The target was 50S ribosomal protein L29 from Candidatus Sysuiplasma superficiale, a component of the large ribosomal subunit. Its site was a helical surface on which many charged side chains surrounded a few hydrophobic ones.

The target sequence was: MLGSSDDRIERKIKRLNAIRAEYESDLADLKKRLKEDRISRERYERLSALTQIKIDRLVSKVKELRQKKERMG

The starting design, an 88-residue minibinder that met the site with two helices, was: SEEDEIYDELEAMMDALMRLIRRRRRLRALPGDAEALELAEELDELIDDIEEIMDDAFDRYEEALADADDDDEEEEDSDDDDSHSHSH

Folding the sequences together gives this model.
Amino acid sequence: MLGSSDDRIERKIKRLNAIRAEYESDLADLKKRLKEDRISRERYERLSALTQIKIDRLVSKVKELRQKKERMG
Amino acid sequence: SEEDEIYDELEAMMDALMRLIRRRRRLRALPGDAEALELAEELDELIDDIEEIMDDAFDRYEEALADADDDDEEEEDSDDDDSHSHSH
Repeated sequence: MLGSSDDRIERKIKRLNAIRAEYESDLADLKKRLKEDRISRERYERLSALTQIKIDRLVSKVKELRQKKERMG
Repeated sequence: SEEDEIYDELEAMMDALMRLIRRRRRLRALPGDAEALELAEELDELIDDIEEIMDDAFDRYEEALADADDDDEEEEDSDDDDSHSHSH
């Protein structure tokens, strides 16, 4: 069991980075499928832009959590 | 406790979120399947909703932890600080 809120924030950061890695894999997969002509360029551009927005959101959340952890700690 | 329940909910939601993202990736990989792509777009909305609920749950969790720490100290002097909760 995690003992402190600092440890649980660190675990949340680790889990958010894991979700970010899934979105990064989505970007790589979209690029591969575009090169293989399995999606149109229009769909590639739309889906990659949406995916990048979620990645940027996760990066911002991790930054906020790190700032909170520093204030707590 | 309430903190532990919220934390467990967060872990379950993050696990579900990662599974949904992987399922969406598989749906997007099906060639020429307009129905699969439509389902993948529906998963986008669900994933957004889960992320918002997770953020709310995490905020509630942090507040519950802060309240528990304040109860242990039971000194009201820490109100002036940025929530050091250890010294002023």

All structures and binding effects here were model predictions, and experiments might show otherwise. Each variant was made from the best design so far, the incumbent, and compared with it.

The first swap, I21A, shortened an isoleucine in the binder's first helix that lay against target E22 and Y23. The predicted consequence was weaker binding. Alanine still reached E22 but lost Y23, and binder R25 lost its hydrogen bond to the target backbone. A methyl group was probably too small for this space.

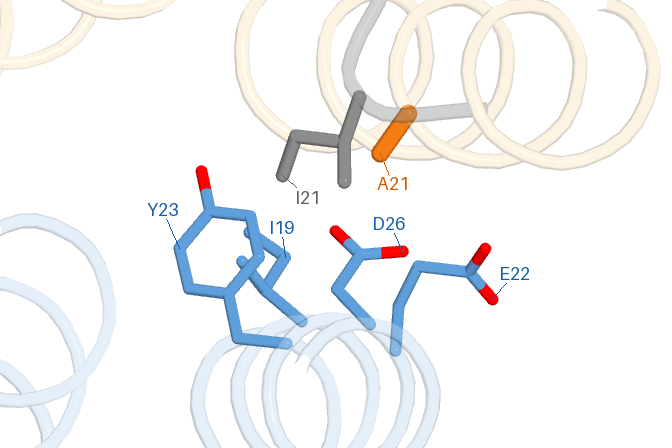
I21A beside target I19, E22, Y23 and D26, with the old side chain gray, the new one orange and target residues blue. Here and below, any dashes link polar atoms that lie close in one sampled model; the description keeps to bonds found in a majority of the models.

In the second helix, E51M replaced a glutamate that hydrogen-bonded to target Y23. This likely made a far looser binder than the incumbent. No reliable binding arrangement emerged. Methionine has similar reach but no carboxylate, which suggested that the polar tip mattered.

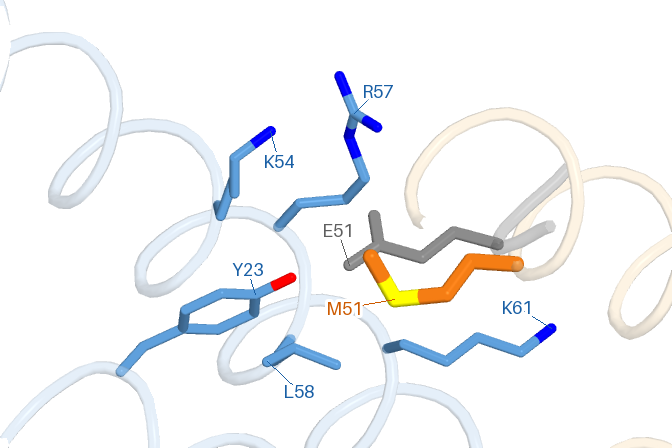
E51M with target Y23, K54, R57, L58 and K61.

D15Y put an aromatic ring in place of a first-helix aspartate that formed a salt bridge with target R15. Predicted affinity seemed to stay where it was. The tyrosine lay against R15 and hydrogen-bonded to it, perhaps compensating for the lost charge pair. The swap was not kept.

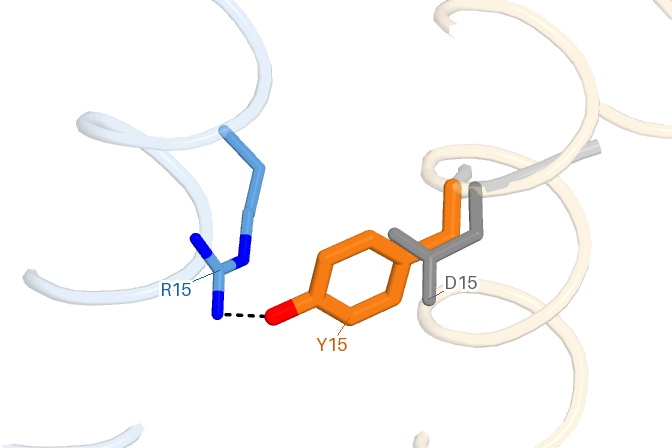
D15Y beside target R15.

R22Y and A29L came together in the first helix, where the arginine had paired with target E22 and the alanine had only grazed target R33. Modelled affinity fell steeply. The variant could not be placed with confidence, and the effects of the two bulky replacements could not be separated.

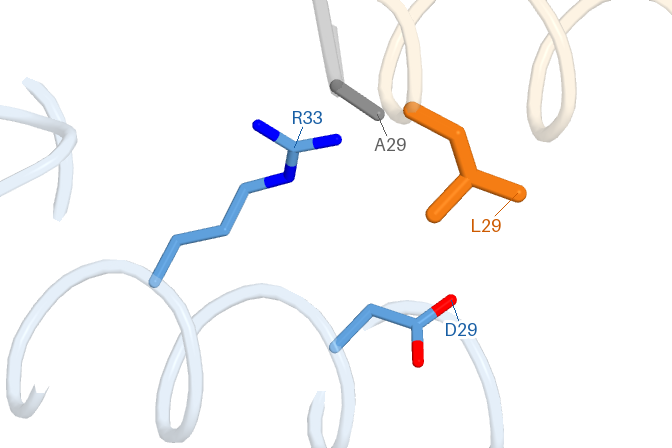
A29L near target D29 and R33.

E51K reversed the charge of the binder's hydrogen-bond partner for target Y23, while H86F changed a tail residue with no lasting target contact. The predicted result was much weaker binding, with no dependable model of the complex. A lysine near target K54, R57 and K61 was the natural suspect, although this variant did not isolate it.

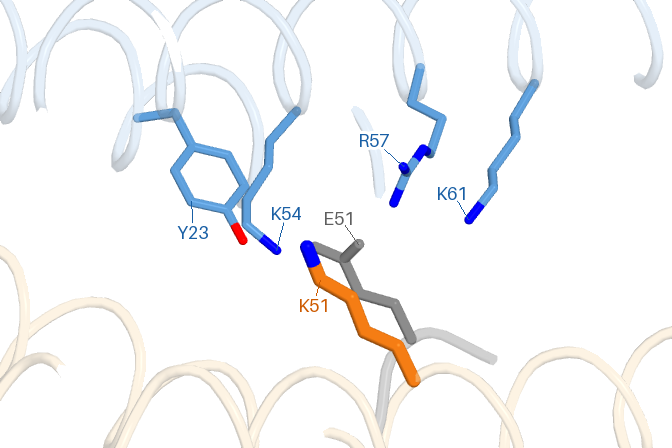
E51K, laid onto the earlier design's pose, with target Y23, K54, R57 and K61.

E11K reversed a first-helix charge that had formed salt bridges with target R11 and R15. The binder was expected to be looser than the incumbent. The lysine rested against R15, bringing two positive charges together, so repulsion had probably replaced attraction.

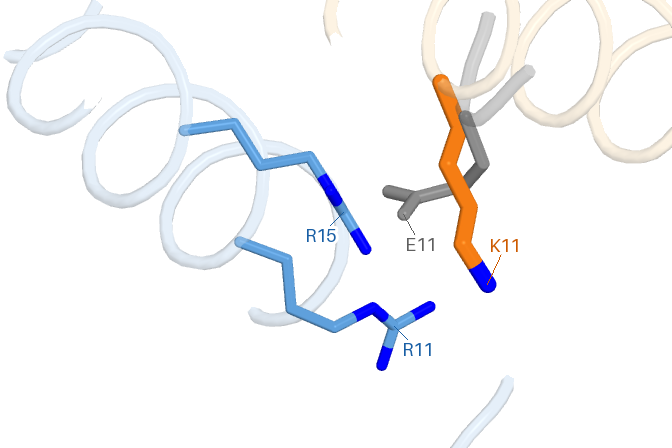
E11K facing target R11 and R15.

R25N shortened and neutralized a first-helix arginine. That side chain had formed salt bridges with target E22 and D26, hydrogen-bonded to the E22 backbone and lain along S25, D26 and D29. The swap appeared to leave computed affinity far lower. No convincing complex remained, plausibly because a small amide could not serve so many acidic partners.

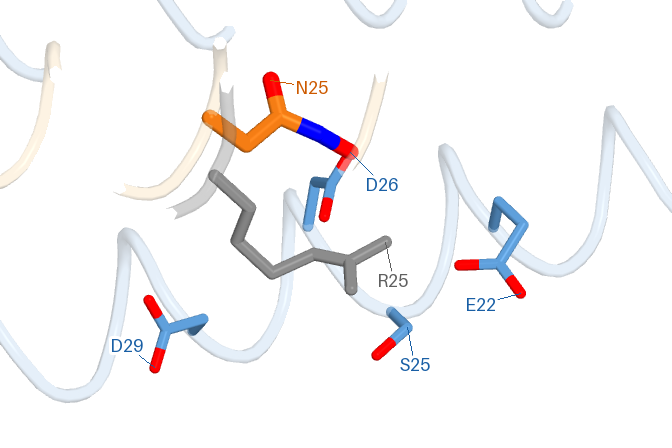
R25N with target E22, S25, D26 and D29.

R25Q offered the same acidic patch on the target a longer amide in place of the arginine. Predicted affinity dropped sharply. Again the binder found no reliable position. One extra methylene was evidently insufficient, pointing to a need for arginine's charge, its full reach, or both.

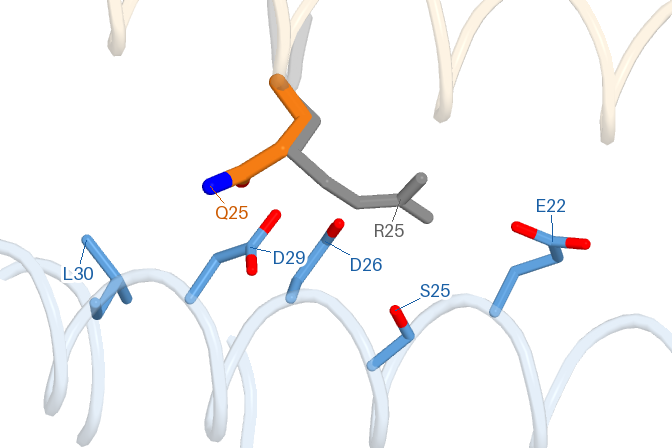
R25Q with target E22, S25, D26, D29 and L30.

I21L moved the branch point of the binder side chain that lay against target E22 and Y23. The modelled consequence was stronger binding, and this variant became the incumbent. Leucine kept both partners. Elsewhere, binder E11 settled against target R15, binder M14 reached target L16, and binder E51 gained a salt bridge to target K54. Leucine's shape and greater preference for helices may have seated the binder better.

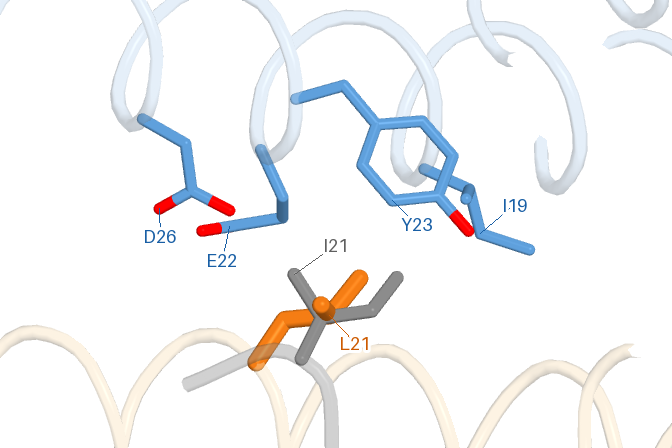
I21L beside target I19, E22, Y23 and D26.

Near the start of the first helix, D4S removed a salt bridge to target R8. The binder was predicted to be neither tighter nor looser, and the incumbent stayed. Serine made no lasting contact with the target, suggesting that this peripheral charge pair contributed little.

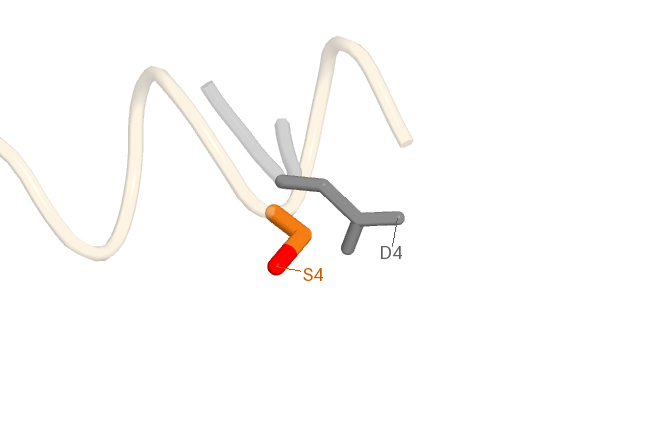
D4S, with the old binder laid onto the new pose and no target residue close enough to draw.

A29Q lengthened a first-helix alanine that, in the incumbent, just brushed target R38. This seemed to leave computed affinity unchanged, and it was not adopted. Glutamine only skimmed target D29, while binder M18 shifted from target I19 toward E22. Position 29 was probably too marginal for the amide to add anything.

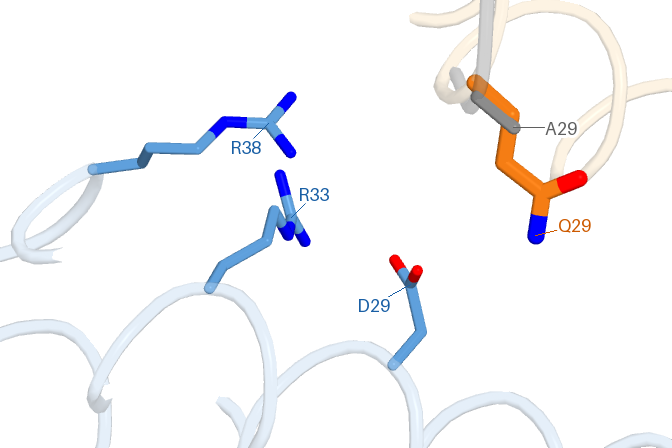
A29Q near target D29, R33 and R38.

E51R placed an arginine where the binder's glutamate now engaged both Y23 and K54 of the target. Modelled affinity fell a long way, and no trustworthy arrangement was found. Arginine can form hydrogen bonds, but it presumably could not replace an acid beside a row of positive charges.

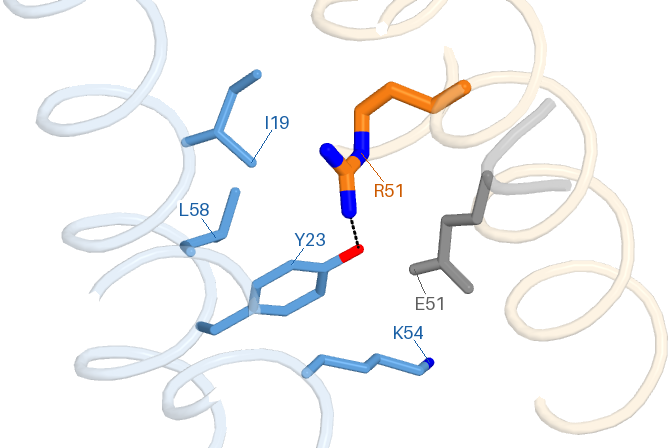
E51R with target I19, Y23, K54 and L58.

The next variant combined M18L, at a first-helix methionine resting on target A18 and I19, with A66D, at a second-helix alanine without steady target contact. Together they strengthened predicted binding, and both were carried forward. Leucine kept the same hydrophobic partners, and the aspartate formed a salt bridge with target K68. A less flexible side chain, the added charge pair or both might have been responsible.

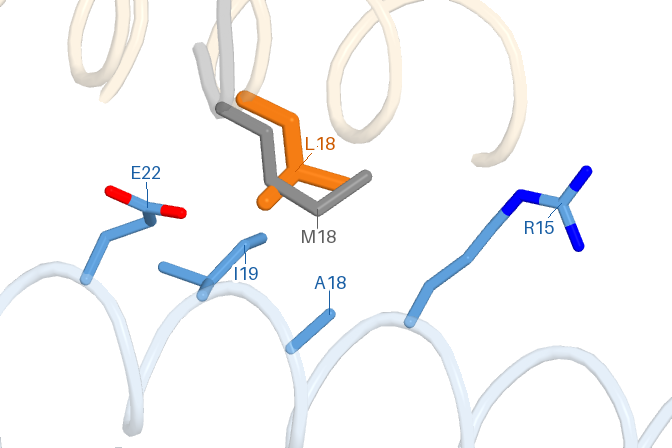
M18L with target R15, A18, I19 and E22.

R24Y and R28D removed two positive charges from the first helix. Binder R24 had paired with target D26, whereas binder R28 had sat near the like charge of target R33. The pair likely made a much looser binder, for which no credible complex was obtained. Losing the bridge to D26 or bringing an acid near the target's aspartates might have contributed, but neither swap was tested alone.

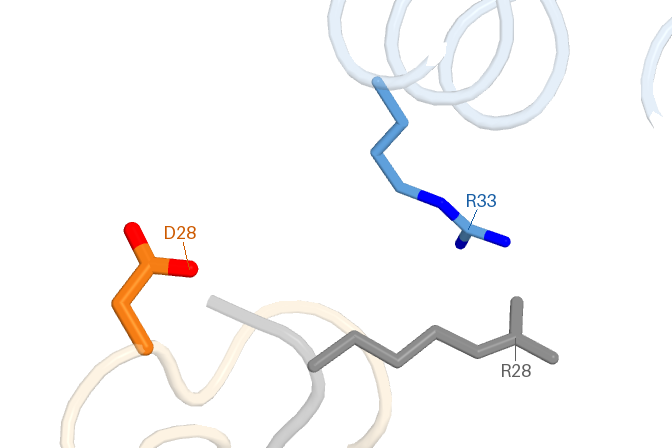
R28D, laid onto the earlier design's pose, near target R33.

R22G stripped away the binder side chain that lay on target E22 and formed a salt bridge with it. Predicted affinity appeared to remain where it was, and the swap was set aside. Glycine hardly reached E22, but binder R28 gained salt bridges to target D26 and D29, possibly making up the difference. Loss of the R22 bridge alone therefore seemed unlikely to explain the earlier result with R22Y and A29L.

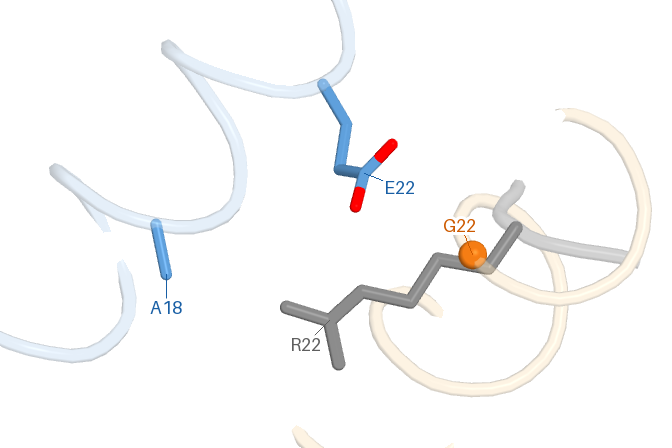
R22G beside target A18 and E22.

E51D shortened the binder's acid facing target Y23 and K54 by one methylene. Computed affinity held steady, so the incumbent remained. Aspartate kept the hydrogen bond to Y23 and still touched K54, though without the salt bridge, while binder D59 paired with target K61. Set beside methionine and arginine, this suggested that the carboxylate mattered more than its exact reach.

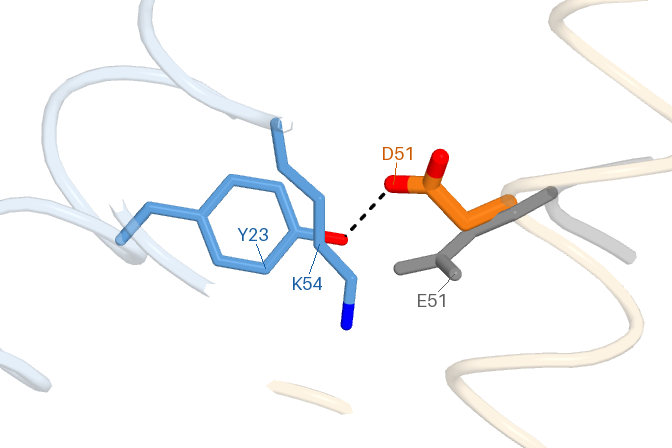
E51D with target Y23 and K54.

M14E introduced a charge at a first-helix methionine that lay among target K12, R15, L16 and I19. The predicted consequence was stronger binding, and the variant became the incumbent. Glutamate gave up L16 but still lay against the other three, adding salt bridges to K12 and R15. Its methylenes apparently preserved much of the packing while its tip satisfied two positive neighbors. Binder F58 and Y61 lost contact with target K12, while binder L65 reached target I9.

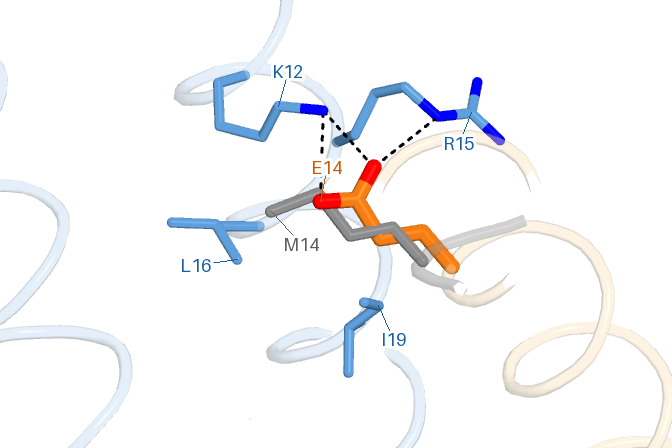
M14E among target K12, R15, L16 and I19.

F58M exchanged a second-helix ring, which rested on target K61 and L65, for a flexible chain. The binder was expected to be no tighter or looser, and the swap was not retained. Methionine kept K61 and traded L65 for target L16, so either hydrophobic shape seemed able to fill the space.

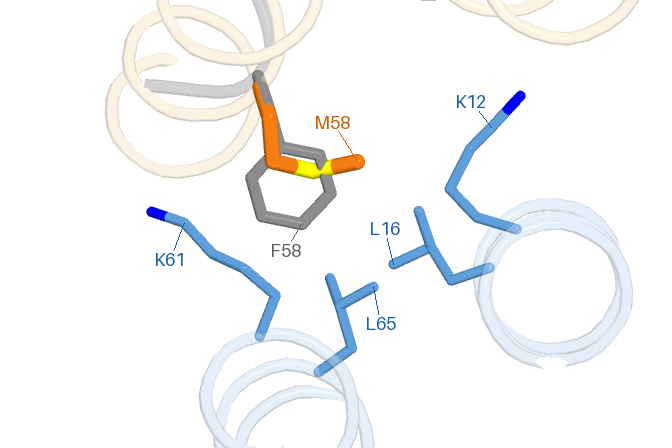
F58M with target K12, L16, K61 and L65.

The best design overall carried M14E, M18L, I21L and A66D. It was predicted to bind far better than the starting design, with a confidently modelled interface.

Its sequence was: SEEDEIYDELEAMEDALLRLLRRRRRLRALPGDAEALELAEELDELIDDIEEIMDDAFDRYEEALDDADDDDEEEEDSDDDDSHSHSH

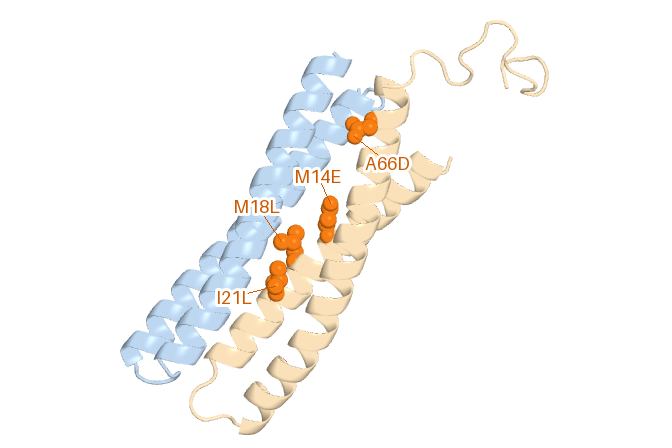
The whole final complex, with the target pale blue, the binder pale orange and side chains that differ from the start shown as orange spheres.

For this target, the predictions favored a small hydrophobic center bordered by complementary charges. On the binder, they favored leucine at 21 against target E22 and Y23, arginine at 25 against the target's E22, D26 and D29, and an acid of either length at 51 toward target Y23 and K54. Glutamates at binder positions 11 and 14 suited the target's R11, K12 and R15. Leucine at 18 and aspartate at 66 were supported only as a pair, while binder positions 4, 15, 22, 29 and 58 each tolerated a single swap.

The predictions argued against shrinking binder position 21 to alanine, putting a positive charge at 11, replacing R25 with an amide, or giving up the acid at 51. They also disfavored the combinations R22Y with A29L and R24Y with R28D, without showing which member of either pair was responsible.